Client: The target is bacterial 5-hydroxyisourate hydrolase, an enzyme of uric acid breakdown. The site is a strand and its neighbouring loops, and the binder is a nanobody.

Target sequence: MGYLTTHVLDTARGCPAVGLGIRLERLDDGRAESLSTMVTNDDGRLDSPLLSGAAHRAGTYQLIFSVGDYHAAIGDPNARRFLDVVVVRFRIHEADAHYHVPLLLSPYGYTTYRGS

Starting nanobody: EVQLVESGGGVVQPGGSLRLSCAASGFTFSKYTMSWVRQAPGKGPEWVSSITGKLKVAMYADSVKGRFTISRDNSKNTLYLQMNSLRPEDTALYYCAKDGFRAEGLKRSSQGTLVTVSS

Backbone model:
Amino acid sequence: MGYLTTHVLDTARGCPAVGLGIRLERLDDGRAESLSTMVTNDDGRLDSPLLSGAAHRAGTYQLIFSVGDYHAAIGDPNARRFLDVVVVRFRIHEADAHYHVPLLLSPYGYTTYRGS
Amino acid sequence: EVQLVESGGGVVQPGGSLRLSCAASGFTFSKYTMSWVRQAPGKGPEWVSSITGKLKVAMYADSVKGRFTISRDNSKNTLYLQMNSLRPEDTALYYCAKDGFRAEGLKRSSQGTLVTVSS
């Protein structure tokens, strides 16, 4: 059973990024289709996977992290001075695999990768 | 079985106020982010607001910021939406969701509560 998950950590503060908006899109034939819009919970995670079951299938996807809104909401003095939205485009090849795509976030940089 | 029951909708003039409630059962309410979603006639679902479980961090769509306030009472397993300064474009069926809003799943398991703002 395959899943798509994420986890957002606020590395500038050493804590989970709580209340950060995330949109998931699937790209087909040059068109973006919005599949899900969610917000991170108290642990910087989502209460449910972004994709699961039959919806978790091979294709091209992107996660759109509303980091500027997050930084503004918590009162970061550098909100939107550099990062406003972080977009991570990736492919799912194995419908039964788990894909974990976390975001390590600060106002001037981020790291993402495929976790496990 | 997860159950969500909305109430508090009605007909109100522009500028008026309503308070919506969502009674939840069948899961540990305090552990989950809860959301309000609305669907106007002939339109797709639109996320309105979310509030996290224990820290109660609230987020709002730009169209409702400053007018709507989401809240929750974890001891009563109840989610609320205080809607002030209502406008005709707020007319919609309002329903609550466990977790965040999902565009791929228009849930029909809850009835929602209808809000009509008309002059």

Consultant: Every structure and every effect on binding here comes from computation, not measurement. Numbering runs sequentially along each chain and follows no antibody scheme.

Client: Binder Thr33 makes a backbone hydrogen bond to target Asp47. Binder Thr52 rests on target Asn41 and hydrogen-bonds to Asp42, which binder Gly53 grazes. What does Thr33Asn/Thr52Leu/Gly53Val do?

Consultant: It is predicted to bind far worse than the start. No reliable pose emerges, so contacts cannot tell us which substitution is responsible.

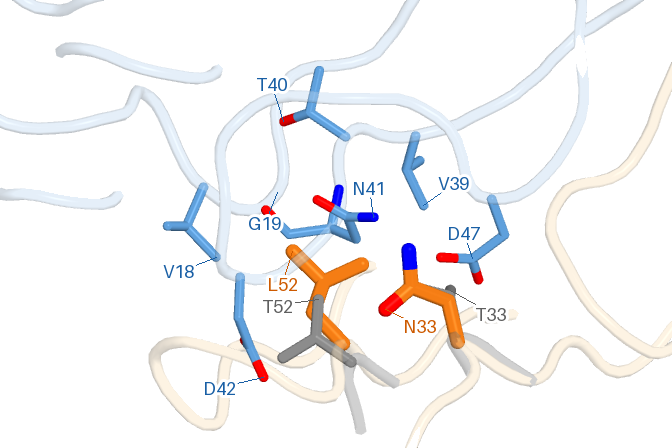
Thr52Leu and Thr33Asn laid onto the earlier pose near target Asn41, Asp42 and Asp47, with old side chains gray, new ones orange and target residues blue. Only one of the repeated predictions is pictured each time, with dashes for its possible hydrogen bonds; the text goes by what most predictions agree on, which may be fewer bonds.

Client: What about Gly53Arg/Gly100Ala/Glu104Asp? The old residues only brush the target: Gly53 at Asp42, Gly100 at Thr37 and Met38, Glu104 at Leu35 and Ala55.

Consultant: A large predicted loss. Arg53 forms salt bridges with target Asp42 and Asp43, and Ala100 meets target Met38, but binder Tyr32 and Thr52 lose their packing. The added bulk may displace these neighbours.

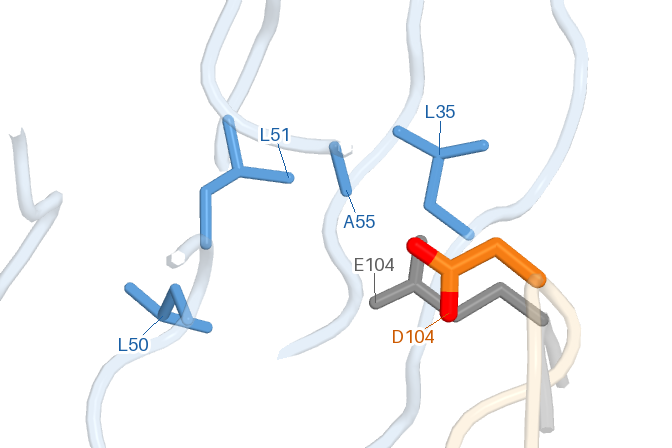
Glu104Asp beside target Leu35, Leu50, Leu51 and Ala55.

Client: And Thr52Leu alone, replacing the threonine that touches target Asn41 and Asp42?

Consultant: It is a far poorer predicted binder. Leucine lies against target Val39, Thr40 and Asn41, but the hydrogen bond to Asp42 disappears, as do those from the backbones of binder Lys54 and Leu55. The small hydroxyl-bearing threonine probably organizes this whole loop around the carboxylate.

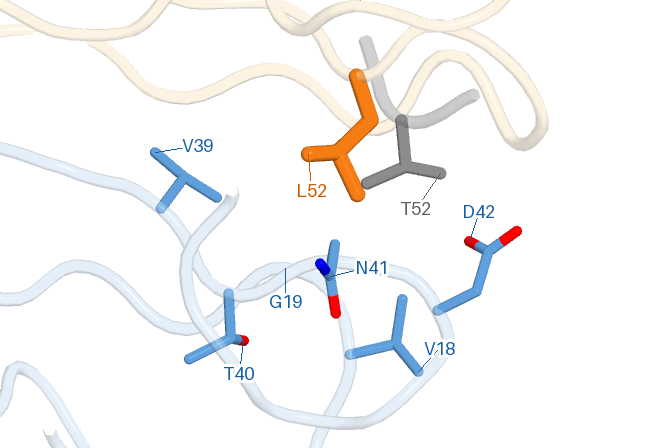
Thr52Leu near target Val39, Thr40, Asn41 and Asp42.

Client: Binder Lys54 bonds to target Asp42 through its backbone, binder Asp99 sits against target Asp47 and hydrogen-bonds to Ser48, and binder Gly100 makes little contact. How does Lys54Tyr/Asp99Asn/Gly100Ser fare?

Consultant: It is inferior by the score. Tyr54 keeps the backbone bond, and Ser100 adds one to the backbone of target Val39. Asn99 removes the like-charge pairing with target Asp47 but drops its bond to Ser48, which may matter more.

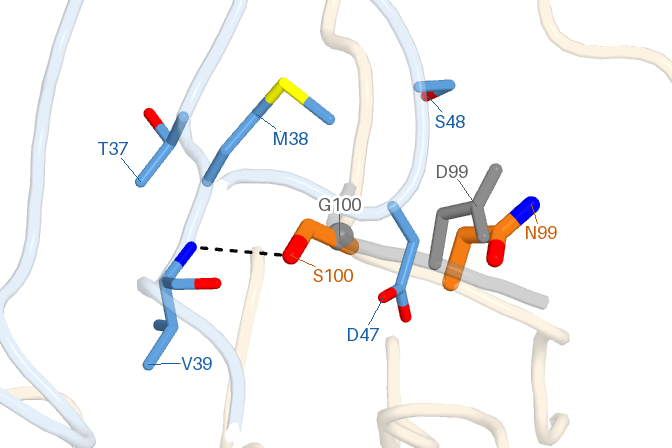
Asp99Asn and Gly100Ser with target Met38, Val39, Asp47 and Ser48.

Client: What if the only substitution is Gly100Met, where glycine skims target Thr37 and Met38?

Consultant: That is predicted to destabilize the complex. Methionine gains packing against target Met38, so the contacts don't explain it. Perhaps the loop needs a backbone shape that glycine adopts most easily.

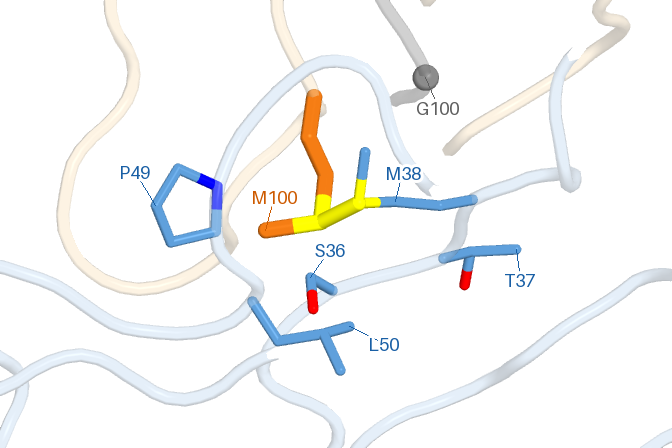
Gly100Met near target Thr37, Met38 and Pro49.

Client: Binder Arg102 hydrogen-bonds to the backbone of target Pro49. What happens with Arg102Tyr?

Consultant: Predicted binding is about the same, so arginine stays. Tyrosine keeps that bond and leans on target Ser36 and Met38, suggesting that a positive charge is dispensable here.

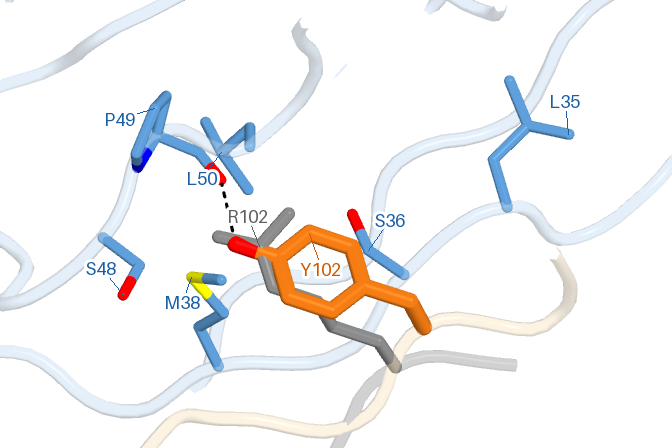
Arg102Tyr with target Ser36, Met38 and Pro49.

Client: Take Leu55Asn/Asp99Asn/Ala103Tyr. Leu55 touches target Val18 and Asp42, Asp99 bonds to target Ser48, and Ala103 pairs backbone to backbone with target Leu35.

Consultant: This mutant is predicted to bind worse. Tyr103 adds contact with target Ser34, and Asn55 gains a bond to target Asp42 but leaves Val18. Asn99 again lacks the bond to target Ser48. Either missing contact could contribute.

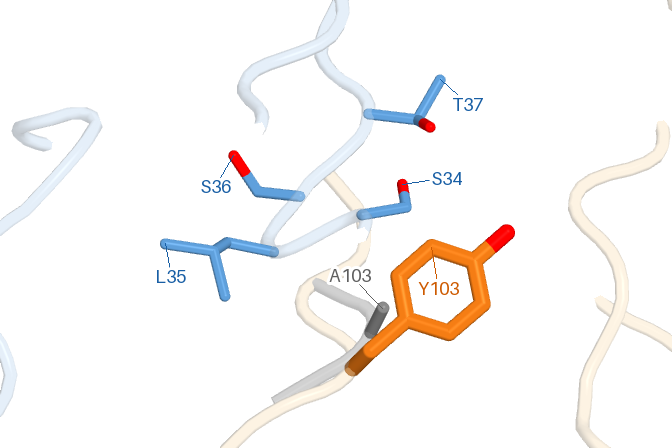
Ala103Tyr along target Ser34, Leu35, Ser36 and Thr37.

Client: Binder Phe101 shares a main-chain hydrogen bond with target Thr37. How about Phe101Leu?

Consultant: It is a better predicted binder and replaces the start as the running best. The bond persists, and the only new feature is binder Asp62 nearing the like-charged target Asp69, which hardly explains a gain. A smaller side chain may simply suit the loop.

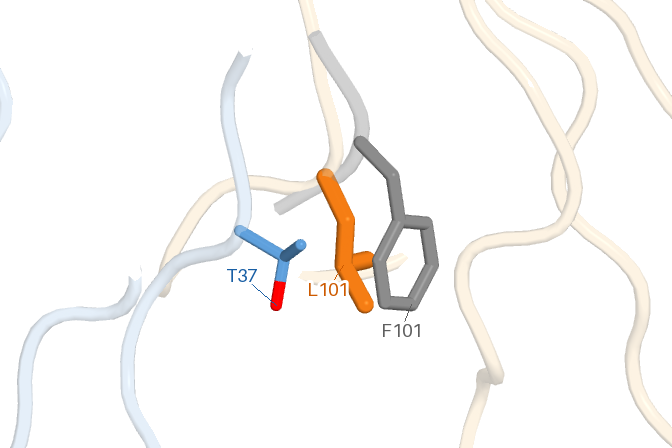
Phe101Leu beside target Thr37.

Client: On that background, what does Gly53Arg/Arg102Glu/Ala103Gly do? Gly53 grazes target Asp42, Arg102 engages target Ser48, Pro49 and Ser52, and Ala103 pairs with target Leu35.

Consultant: It is far inferior by the score, and the nanobody cannot be placed with confidence. Glutamate cannot donate arginine's hydrogen bonds and glycine may loosen the pairing, but Arg53 is also a suspect.

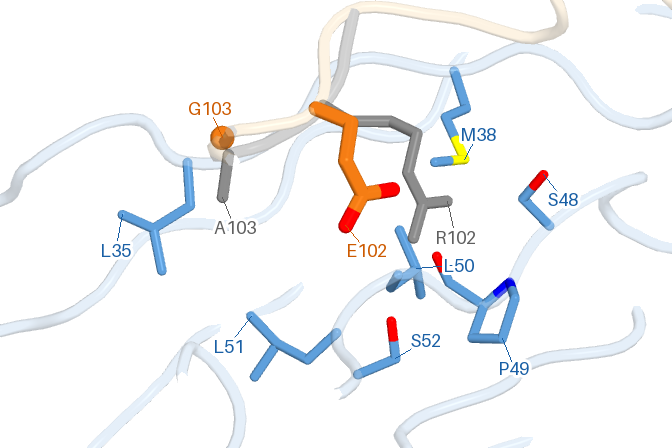
Arg102Glu and Ala103Gly near target Leu35, Ser48, Pro49 and Ser52.

Client: And Tyr32Lys/Ala103Leu/Glu104Asp? Tyr32 rests on target Asp47, Ala103 on target Leu35, and Glu104 has no lasting contact.

Consultant: A predicted gain, and all three substitutions join the running best. Leu103 keeps the pairing and packing with target Leu35, Asp104 meets target Ala55, and Lys32 only just reaches target Asp47. A larger hydrophobic side chain on the strand may help, as may a positive charge near that aspartate, but neither is isolated.

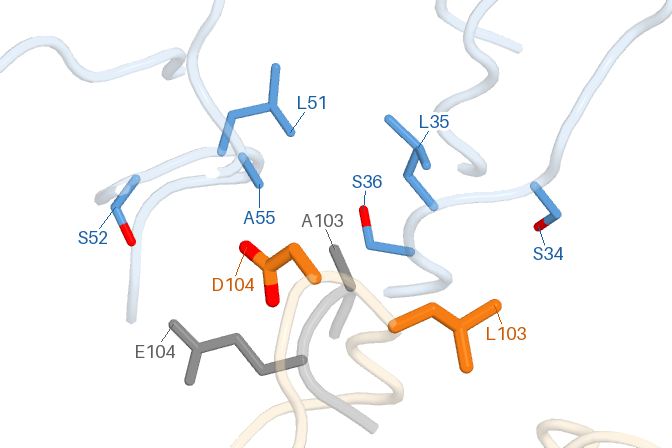
Ala103Leu and Glu104Asp with target Ser34, Leu35 and Ala55.

Client: Binder Lys32 and Gly53 lightly touch target Asp47 and Asp42, respectively, and binder Leu101 pairs with target Thr37. What of Lys32Asn/Gly53Arg/Leu101Ser?

Consultant: It is predicted to destabilize the complex greatly. Arg53 makes a salt bridge with target Asp43, but Ser101 loses the pairing, and binder Asp99 lets go of target Met38 and Ser48. One new ion pair apparently cannot pay for that.

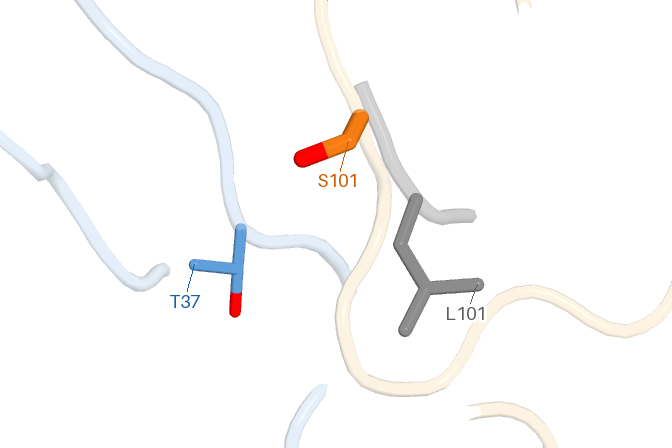
Leu101Ser by target Thr37, with the old binder laid onto the new pose.

Client: Consider Thr33Arg/Ser50Val/Gly100Ile. Thr33 bonds to target Asp47, Ser50 sits on target Val39, and Gly100 skims target Thr37 and Met38.

Consultant: This is a much poorer predicted binder, without a dependable pose. All three residues grow, so crowding is plausible, though no contacts confirm it.

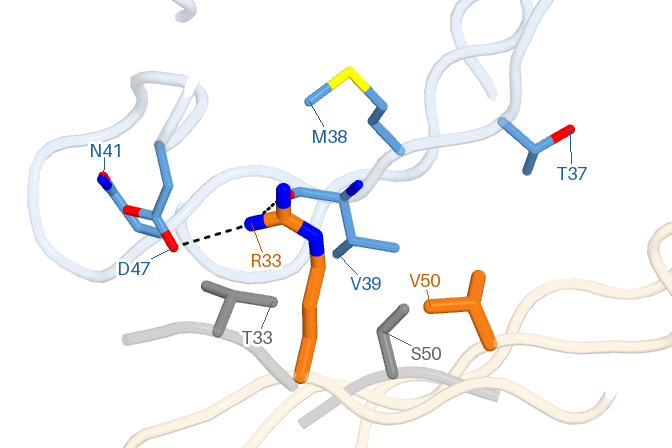
Thr33Arg and Ser50Val near target Val39, Asn41 and Asp47.

Client: How does Lys32Arg/Thr33Lys/Thr52Phe compare? Lys32 and Thr33 face target Asp47, while Thr52 touches target Val18 and Asn41 and bonds to Asp42.

Consultant: It is predicted to bind far worse, and its placement is uncertain. Phenylalanine, like leucine earlier, lacks the hydroxyl of Thr52, which could be enough. Extra positive charge aimed at this acidic patch brings no rescue.

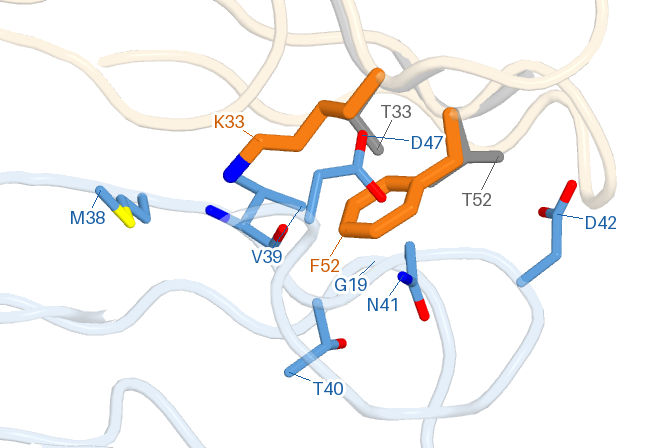
Thr52Phe and Thr33Lys laid onto the earlier pose near target Asn41, Asp42 and Asp47.

Client: Binder Arg102 now lies against target Met38 while bonding to the Pro49 backbone. What does Arg102Leu give?

Consultant: A predicted loss. Leucine still touches target Met38 but cannot make the bond, and binder Asp99 loses its hold on target Met38 and the Ser48 backbone. Since tyrosine keeps the bond and is tolerated, position 102 seems to need a hydrogen-bond donor.

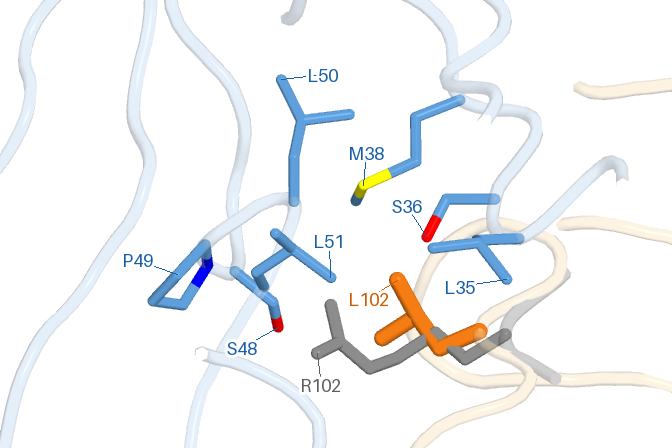
Arg102Leu with target Met38, Ser48 and Pro49.

Client: And Leu55Tyr, where leucine contacts target Val18 and Asp42 and bonds to the latter through its backbone?

Consultant: It is essentially level by the score, so leucine stays. Tyrosine makes the same contacts, which suggests that either side chain can cover target Val18.

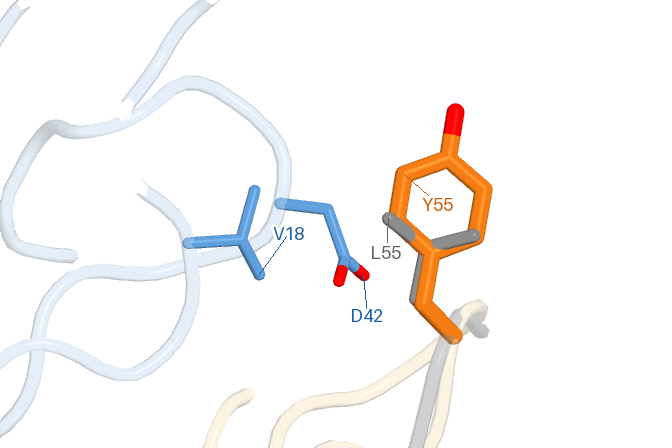
Leu55Tyr beside target Val18 and Asp42.

Client: What about Ala58Thr/Asp99Glu/Gly105Pro? Ala58 and Gly105 have no consistent contact, while Asp99 touches target Met38 and Asp47 and bonds to Ser48.

Consultant: It is predicted to stabilize the complex and becomes the running best. Glu99 keeps those contacts, reaches target Leu46 and adds a bond to the Asp47 backbone, although binder Asp104 leaves target Ala55. The longer reach plausibly outweighs the nearby like charge. Thr58 and Pro105 stay off the target but could contribute by shaping the nanobody.

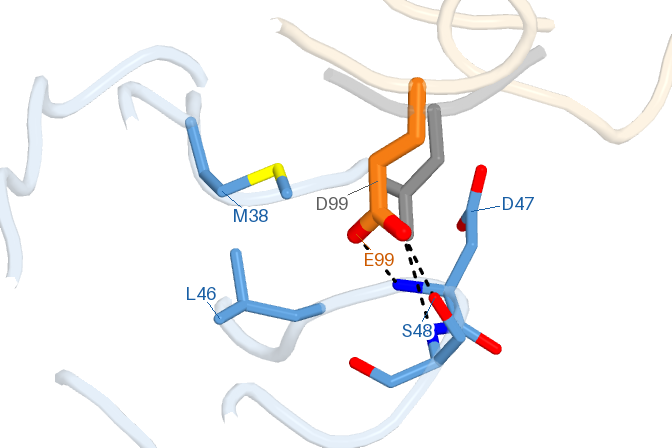
Asp99Glu among target Met38, Leu46, Asp47 and Ser48.

Client: How does Gly53Tyr/Lys54Ser/Leu103Ala fare? Gly53 and the Lys54 backbone meet target Asp42, and Leu103 covers target Ser34 and Leu35.

Consultant: A large predicted loss. Ser54 keeps the backbone bond, Ala103 gives up target Ser34, and Tyr53 makes only glancing contacts around target Asp42. Lost packing may contribute, and the turn may accommodate tyrosine poorly.

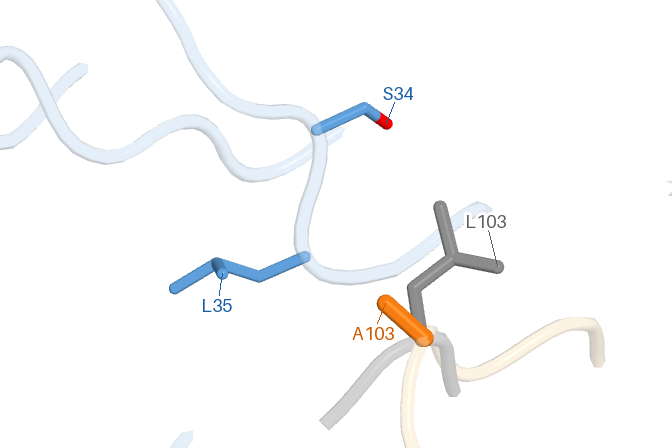
Leu103Ala beside target Ser34 and Leu35.

Client: Which design is best overall?

Consultant: The one carrying Tyr32Lys/Ala58Thr/Asp99Glu/Phe101Leu/Ala103Leu/Glu104Asp/Gly105Pro. It is predicted to bind far better than the start, and its interface is modelled with confidence.

Its sequence: EVQLVESGGGVVQPGGSLRLSCAASGFTFSKKTMSWVRQAPGKGPEWVSSITGKLKVTMYADSVKGRFTISRDNSKNTLYLQMNSLRPEDTALYYCAKEGLRLDPLKRSSQGTLVTVSS

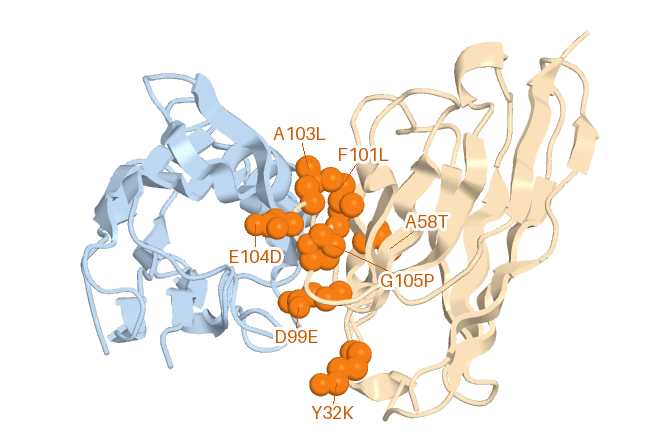
The whole final complex, with the target pale blue, the binder pale orange and side chains that differ from the start as orange spheres.

Client: So what does this target want from a binder?

Consultant: Around target Asp42, the predictions favor binder Thr52 with its hydroxyl, backbone hydrogen bonds from positions 54 and 55, and leucine or tyrosine at 55 to cover target Val18. At the target loop from Leu46 to Pro49, they favor binder Thr33, a carboxylate at 99, probably glutamate, and a donor such as arginine or tyrosine at 102. Along the strand, they favor backbone pairing of binder 101 and 103 with target Thr37 and Leu35. Leucine occupies both, though only at 101 is its benefit isolated.

They disfavor purely hydrophobic replacements at binder 52 and 102, and side chains in place of Gly53 or Gly100, even when these add salt bridges or packing. Every mutant altering binder Thr33 or Gly53 is a large predicted loss, although neither is ever changed alone. A new contact is best weighed against the existing ones it disturbs.